A glutamine on a strand of bacterial nitrate reductase sits amid the site studied here, with small hydrophobic side chains nearby and a glutamate and a proline in the loop leading up to it. The binder is a nanobody of 119 residues.

The target sequence is: MRALKAAARTLFDAADDDAVVVNELSCTEPGCPPIETVVALLRAGSEPRQVKVHKPVGEVTEDDLRVAIQKGHEHRHPSG

The starting nanobody is: QVKLQESGGGLVQPGESLTLSCAVSVRLSSIFWVGWYRQAPGKQREMVASIVIGGVAAYLDSVKGRFTVSRDNTKNTVKLQMNSLKPEDTAIYYCNANKLYSDGSEQYWGQGTQVTVSS

Co-folded model of the target and the binder:
Amino acid sequence: MRALKAAARTLFDAADDDAVVVNELSCTEPGCPPIETVVALLRAGSEPRQVKVHKPVGEVTEDDLRVAIQKGHEHRHPSG
Amino acid sequence: QVKLQESGGGLVQPGESLTLSCAVSVRLSSIFWVGWYRQAPGKQREMVASIVIGGVAAYLDSVKGRFTVSRDNTKNTVKLQMNSLKPEDTAIYYCNANKLYSDGSEQYWGQGTQVTVSS
């Protein structure tokens, strides 16, 4: 948990005043994954920035998190 | 479908307080975060406060120390306590909820409640 939050702070480029949270969510509704981990950056004056990893929190690796955060950046960054 | 209804707006004098409430039509445990936004005429909408399902909150610097956001899962409400109100806080205040779905999320908006702080 502590190492995962530290990695997330680095990958999000979080400032000291930013909060990083890690929550495990479960959902029984159709279309929801049964168990997933959500990592979010809370920054003053901005919407929470969030990524999801489709694993229980204990199974999430730093590589999982790096890939999830990178995919968010690449999605916002089309050539042209 | 998630419905949000704001209440508690009104006309106040500088230095007074208001409490805004946001009633949510589904259990708050299914909502990852709730935000309070405000928009004054001719200005961009800005987020003044947010609170995630675990209770961690963030605030716009200009309201930090004056505004407090809280959530009550048993009453399915999110509140914004606004103290020491200033004329620059005049705006329509909107409640917004982010609900997670299987491979995405969806935001739901209330209709807004007017807050006017007379100058």

Numbering runs sequentially along each chain and follows no antibody scheme. All structures and binding changes described here are computed, and none has been checked by measurement.

At the start, the nanobody's W33 and N98 hydrogen-bond to that glutamine, target Q50, while its Y37 and Q107 hydrogen-bond to target E47. CDR2 lies against target V21, N23, L25 and L42, and CDR3 reaches target E29, C32 and K52. Each trial is compared with the reference, the best design so far, and its substitutions carry forward only if it becomes the new reference.

What happens when I53L changes the branching of a CDR2 side chain?

Prediction: Affinity stays about the same, so I53 remains. The isoleucine rests against target N23 and L25, whereas leucine makes a backbone hydrogen bond to N23. The salt bridge from binder K99 to target E29 also disappears. The gains and losses may roughly cancel.

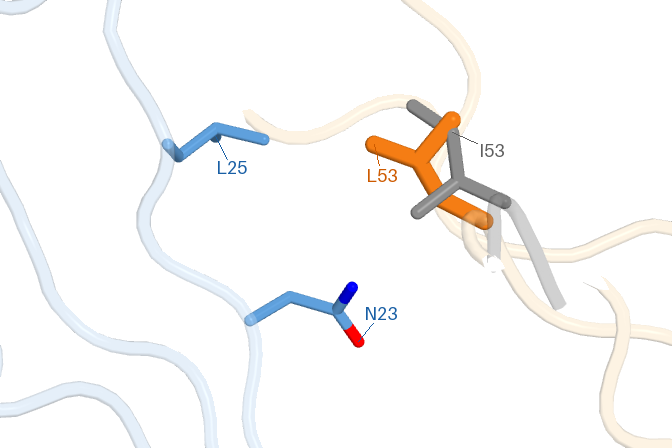
I53L beside target N23 and L25, with the old side chain in gray, the new one in orange and target residues in blue. In every panel, a dashed line is a polar contact in that particular model; the text follows the consensus of the predictions, so the two can differ.

How does A58F, an aromatic ring in place of a CDR2 methyl group, fare?

Prediction: The variant is far less likely to bind, by the model. Alanine sits against target L42, but the phenylalanine variant cannot be placed reliably. Lack of room for a ring is a plausible cause.

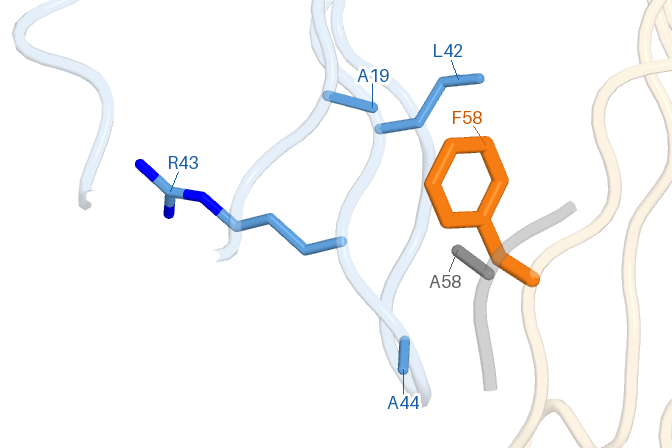
A58F with target A19, L42, R43 and A44.

What does L100E do by introducing a charge into CDR3?

Prediction: It weakens binding. Leucine lies against target V38 and K52. Glutamate might in principle pair with that lysine, but no dependable bound structure emerges, perhaps because a carboxylate makes a poor neighbor for valine.

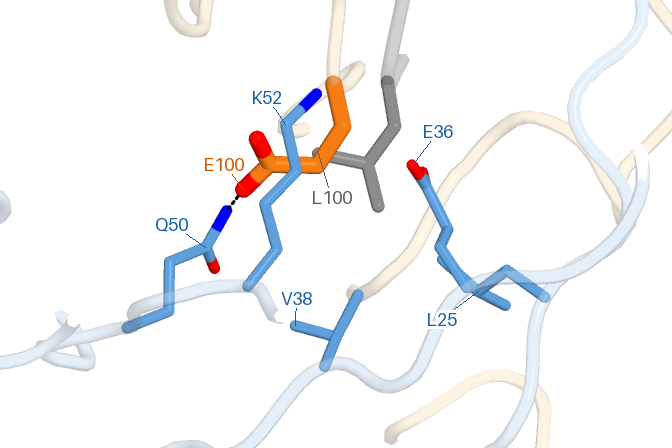
L100E with target L25, E36, V38, Q50 and K52.

What follows from I53N, which puts an amide in CDR2?

Prediction: Affinity decreases, and the model is unsure how the variant sits. Since leucine is tolerated here and asparagine is not, the surface at target N23 and L25 seems to prefer a hydrophobic partner.

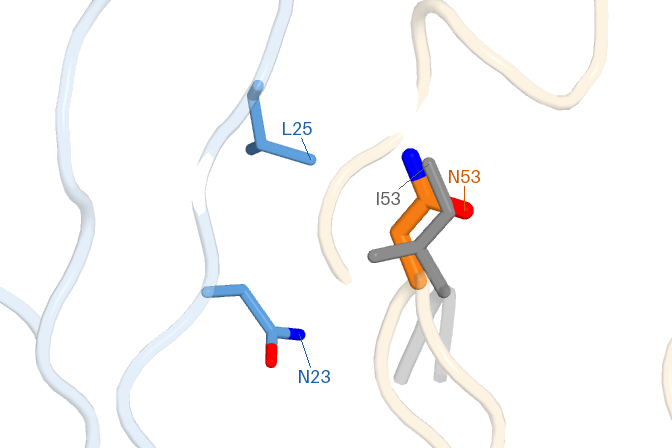
I53N beside target N23 and L25.

What is the effect of N98Y at the base of CDR3?

Prediction: This design is far inferior by the score. Asparagine hydrogen-bonds to target Q50, and with tyrosine the complex has no trustworthy arrangement. The ring may be too large to occupy the place of a compact amide.

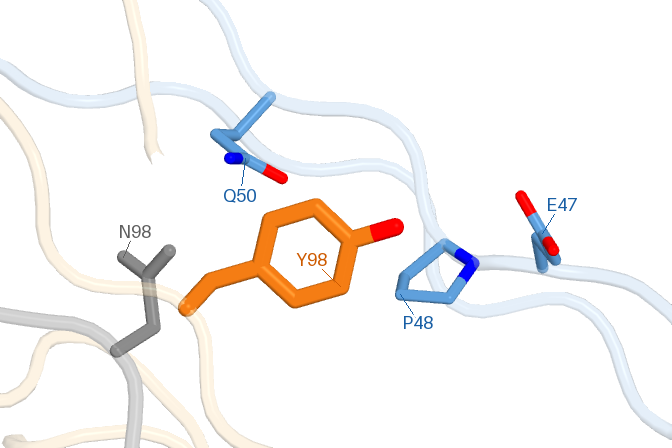
N98Y with target E47, P48 and Q50.

How does the nanobody respond to Y59L in CDR2?

Prediction: Affinity increases, and this becomes the reference. Tyrosine only grazes target A44 and G45, and leucine only grazes A44, while binder S102 loses its packing against target C32. These contacts do not explain the gain.

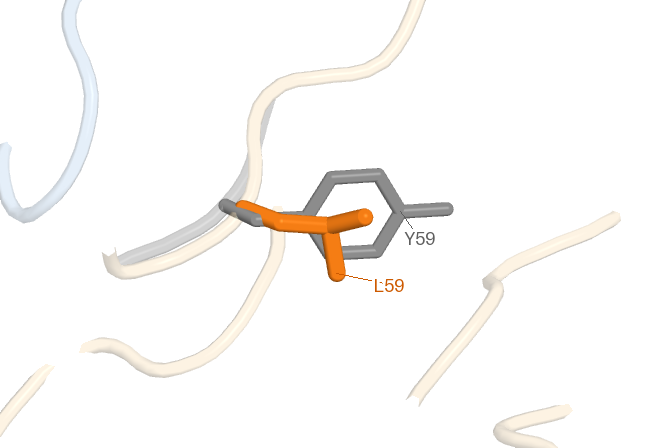
Y59L, with no target residue close enough to be drawn.

What comes of F32T, a small polar replacement in CDR1?

Prediction: Binding weakens. In the reference, phenylalanine spreads over target N23, V38, A40 and Q50. Threonine touches L25 and V38 and hydrogen-bonds to Q50. Elsewhere, binder Y101 gains contact with target E29 and binder I53 leaves target L25. The new hydrogen bond apparently cannot repay the loss of the ring.

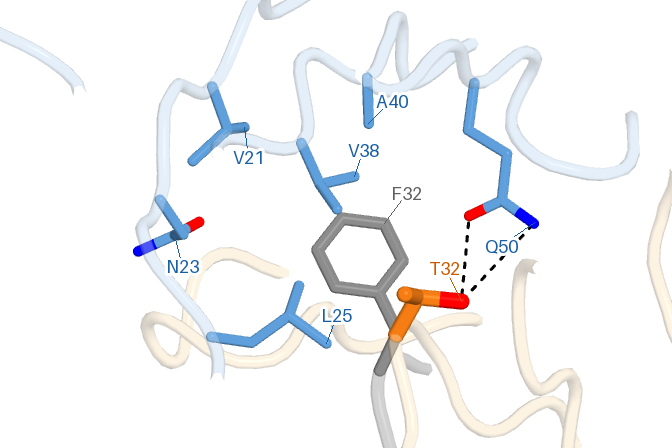
F32T with target V21, N23, L25, V38, A40 and Q50.

And what comes of F32Y, which adds a hydroxyl to that ring?

Prediction: The variant is more likely to bind, by the model, and takes over as the reference. Tyrosine keeps the phenylalanine's contacts, extends to target L25 and hydrogen-bonds to target N23. It seems to suit a mixed surface, offering a ring to the hydrophobic residues and a hydroxyl to the amide.

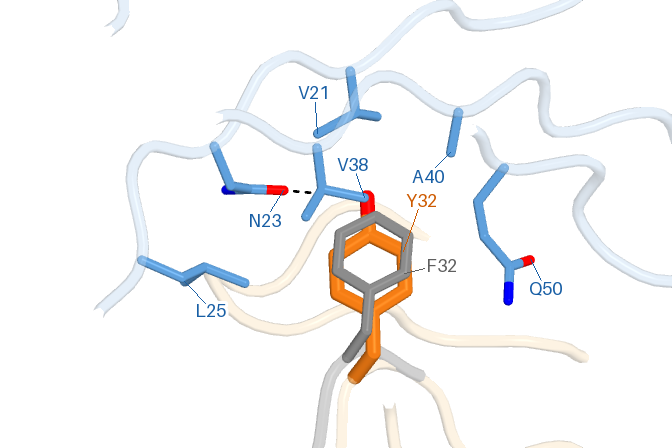
F32Y with target V21, N23, L25, V38, A40 and Q50.

What does S102Y do by enlarging a CDR3 side chain?

Prediction: Affinity is essentially unchanged, and serine stays. Serine only brushes target E29, C32, K52 and H54. Tyrosine lies against C32 and H54 and makes backbone hydrogen bonds to E29 and H54, but binder L100 loses contact with K52. A fuller set of contacts at one position need not improve the whole.

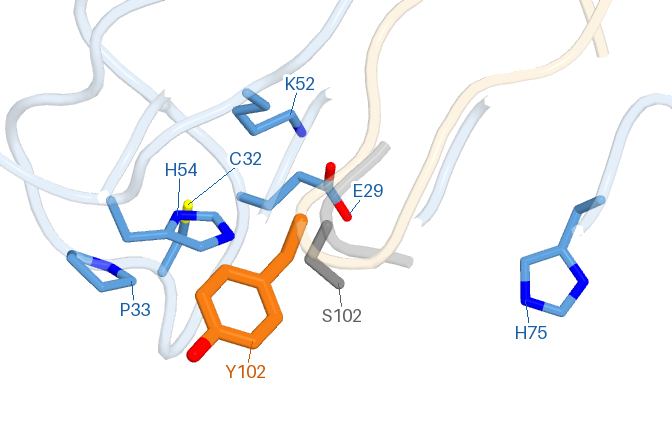
S102Y with target E29, C32, P33, K52, H54 and H75.

What about Y101N, next door in CDR3?

Prediction: The design is level with the reference by the score and is not adopted. Asparagine gives up the tyrosine's packing on target E29, and binder L100 leaves target V38. The backbone hydrogen bond to target K52 survives, suggesting that the main chain matters more here than the ring.

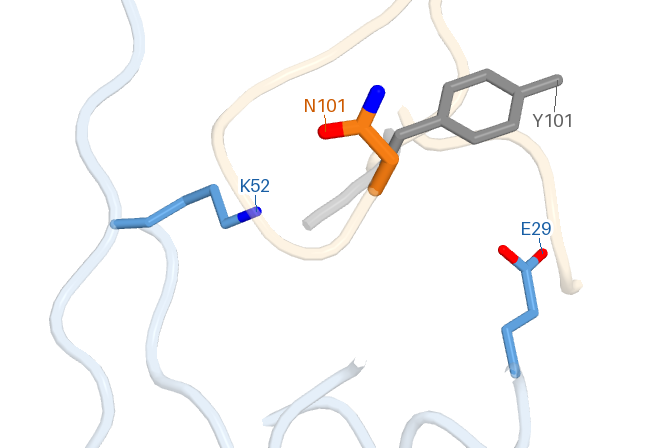
Y101N beside target E29 and K52.

How do V34T in CDR1, A57T and L59Y in CDR2, and Q107N in CDR3 fare together?

Prediction: Affinity decreases. The shorter N107 loses the glutamine's hydrogen bond to target E47, and binder I53 slips off target N23. Position 34 has no lasting target contact, while 57 and 59 remain marginal. L59Y reverses an earlier gain and may contribute, but the causes cannot be separated.

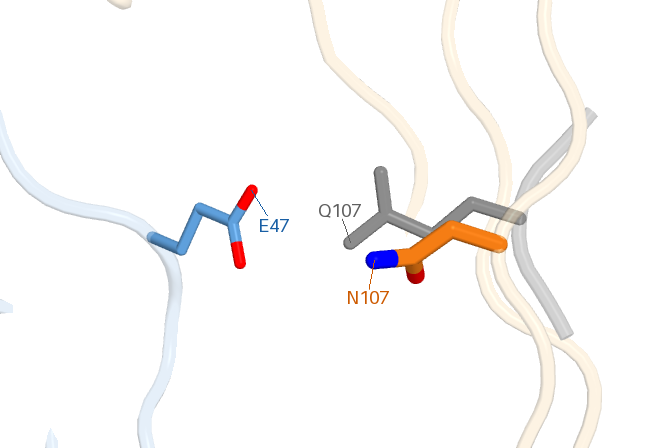
Q107N beside target E47.

What results from combining W33I in CDR1, L59W in CDR2, and Y101N and D103N in CDR3?

Prediction: Binding weakens sharply. Isoleucine touches target P48 and Q50 but lacks the tryptophan's hydrogen bond to Q50 and its packing on E47. In the framework, Y37 loses its hydrogen bond to target E47, and M47 leaves target E47 and P48. Position 59 stays peripheral, 103 stays clear of the target, and 101 keeps only its backbone bond. Y101N was neutral alone, so W33I is a reasonable suspect, though it is not isolated.

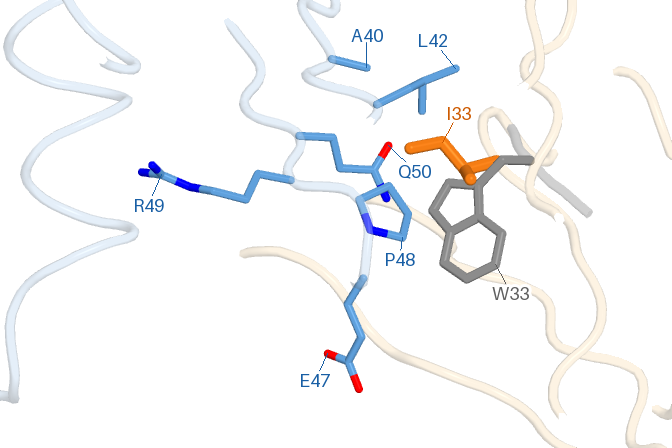
W33I with target A40, L42, E47, P48, R49 and Q50.

What happens when Y32D places an acid in CDR1?

Prediction: The variant is much less likely to bind, by the model. Aspartate forms a salt bridge with target K52 but abandons the tyrosine's whole patch. Binder W33 also loses its hydrogen bond to target Q50, among other shifts. An ion pair seems a poor exchange for broad ring packing.

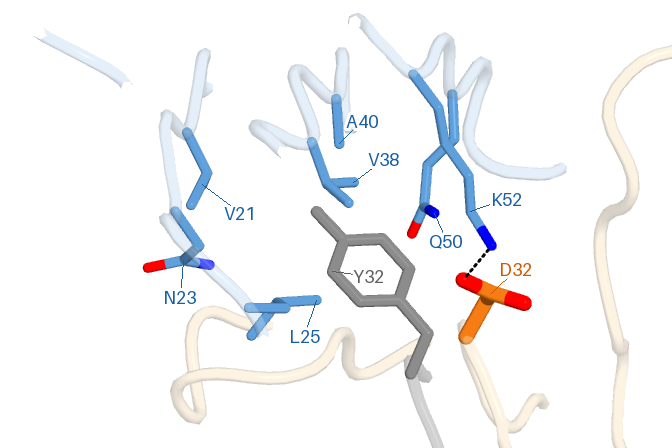
Y32D with target V21, N23, L25, V38, A40, Q50 and K52.

What does G104D do by giving a CDR3 glycine a side chain?

Prediction: The design is inferior by the score. Glycine skims target K52, and aspartate skims Q50. Binder L100 gains contacts with target L25 and K52, but binder Y32 and I53 lose packing on target N23, and W33 loses its bond to Q50. Replacing a flexible glycine may reshape the loop and unsettle its neighbors.

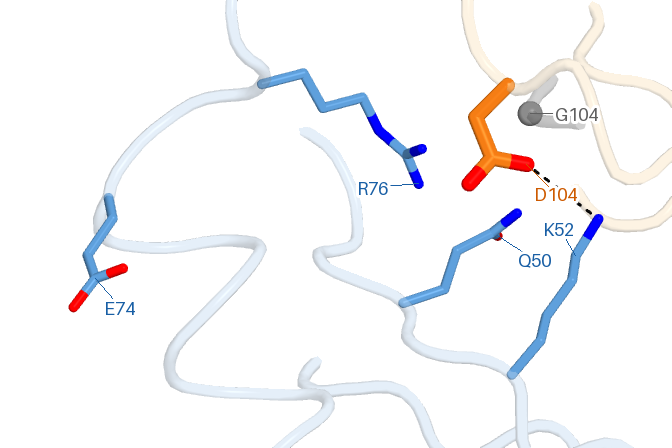
G104D with target Q50, K52, E74 and R76.

How do S50A and L59Y in CDR2 fare alongside Y101L and S102G in CDR3?

Prediction: Affinity decreases greatly. Binder A50 still meets target P48, position 59 remains at the edge, and both L101 and G102 make backbone hydrogen bonds to target K52. Packing is lost between binder 101 and target E29, binder I53 and target N23, and binder L100 and target K52. These modest changes do not clearly account for so large a drop.

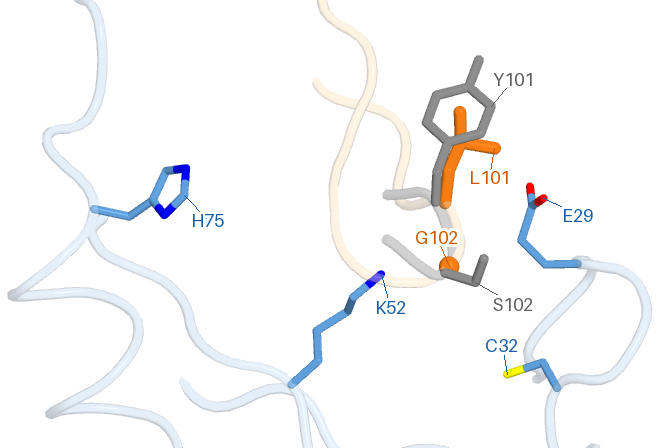
S102G and Y101L with target E29, C32, K52 and H75.

What is the effect of Y32V, a branched hydrophobic residue in CDR1?

Prediction: Binding weakens greatly. Valine hardly reaches target L25, V38 and Q50, and it has no way to hydrogen-bond through its side chain to N23. Hydrophobicity alone appears insufficient without the reach of a ring.

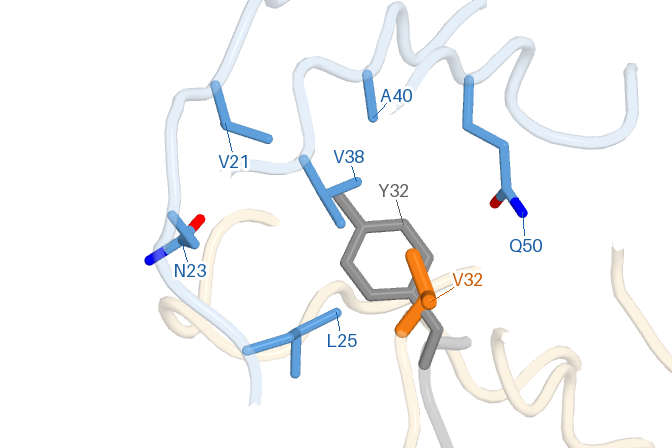
Y32V with target V21, N23, L25, V38, A40 and Q50.

What follows when A58S in CDR2 joins S102Y, D103A and Q107N in CDR3?

Prediction: The combination strengthens binding and becomes the reference. Serine keeps the alanine's contact with target L42 and adds a hydrogen bond to the backbone of target A44. Y102 settles against target E29, G31, C32, P33 and H54, bonding through its own backbone to E29 and also to the backbone of G31. Position 103 remains off the target, N107 gives up the bond to target E47, and binder L100 leaves target V38 and K52. S102Y alone was neutral and Q107N also appeared in an inferior design, so the credit belongs to the set.

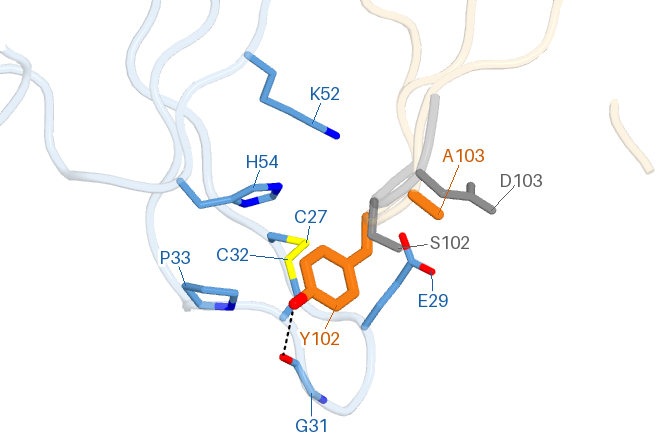
S102Y and D103A with target C27, E29, G31, C32, P33, K52 and H54.

How does V52W, a bulkier residue in CDR2, fare?

Prediction: It is far inferior by the score. Valine touches target L42, while tryptophan adds V21 and A40 and a hydrogen bond to N23. Binder L100 regains target V38, but I53 leaves target L25, and Y102 loses its packing on target E29 and its bond to G31. The indole may wedge the rest of the interface out of position.

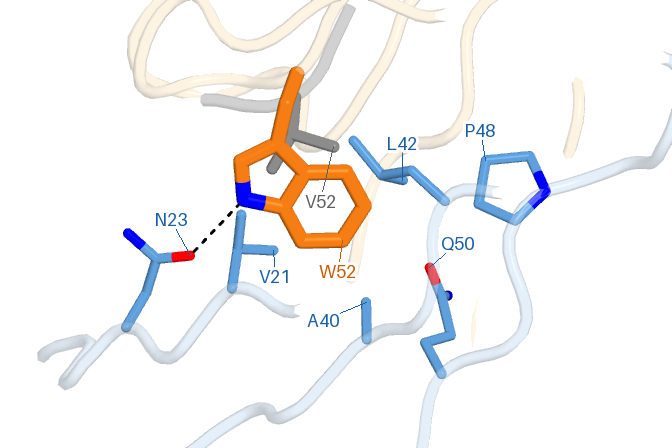
V52W with target V21, N23, A40, L42, P48 and Q50.

What does Y32W do by widening the CDR1 ring?

Prediction: Affinity decreases. Tryptophan covers target V21, N23 and V38 and hydrogen-bonds to Q50, but gives up the tyrosine's bond to N23 and its contacts with L25 and A40. Binder L100 regains target V38, while Y102 comes away from target G31. Ring shape and the placement of the polar group seem to matter as well as size.

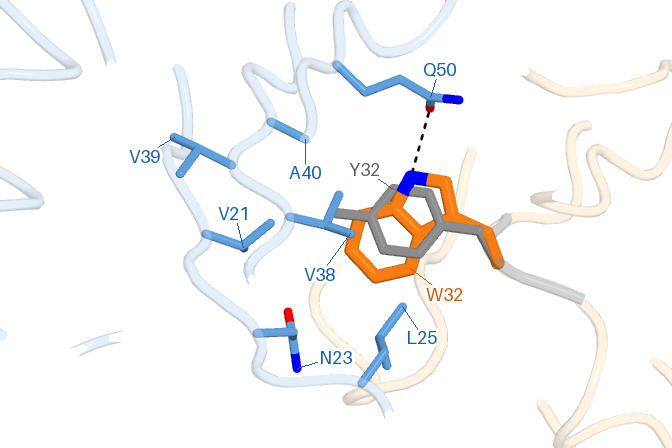
Y32W with target V21, N23, L25, V38, V39, A40 and Q50.

The best design overall carries F32Y, A58S, Y59L, S102Y, D103A and Q107N. It is far superior to the starting nanobody by the score, and its interface is modelled with confidence.

Its sequence is: QVKLQESGGGLVQPGESLTLSCAVSVRLSSIYWVGWYRQAPGKQREMVASIVIGGVASLLDSVKGRFTVSRDNTKNTVKLQMNSLKPEDTAIYYCNANKLYYAGSENYWGQGTQVTVSS

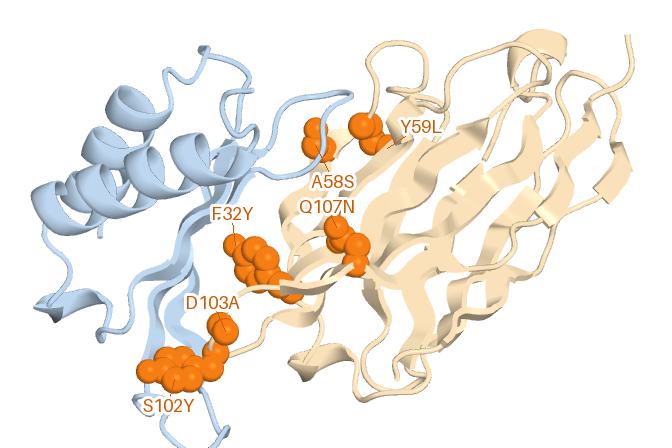
The whole final complex, with the target in pale blue, the binder in pale orange and side chains that differ from the start as orange spheres.

For this target, the predictions favor tyrosine at binder position 32, covering target L25, V38, A40 and Q50 while hydrogen-bonding to N23. Phenylalanine is second best, and the smaller, acidic and larger replacements tried all fare worse than tyrosine. They also favor keeping binder W33 and N98 as hydrogen-bond partners for target Q50, with binder W33, Y37 and M47 gathered around target E47 and P48.

In CDR2, the favored pattern is a compact valine at 52, a hydrophobic residue at 53 and a small one at 58, with leucine at 59 for reasons the contacts leave open. In CDR3, it is a backbone hydrogen bond from 101 to target K52 and, together with its companion substitutions, a tyrosine at 102 against the target loop from E29 to P33.

The predictions disfavor large rings at binder positions 52, 58 and 98, asparagine at 53, and acids at 32, 100 and 104. Throughout, a new contact has to be weighed against what it displaces elsewhere in the interface.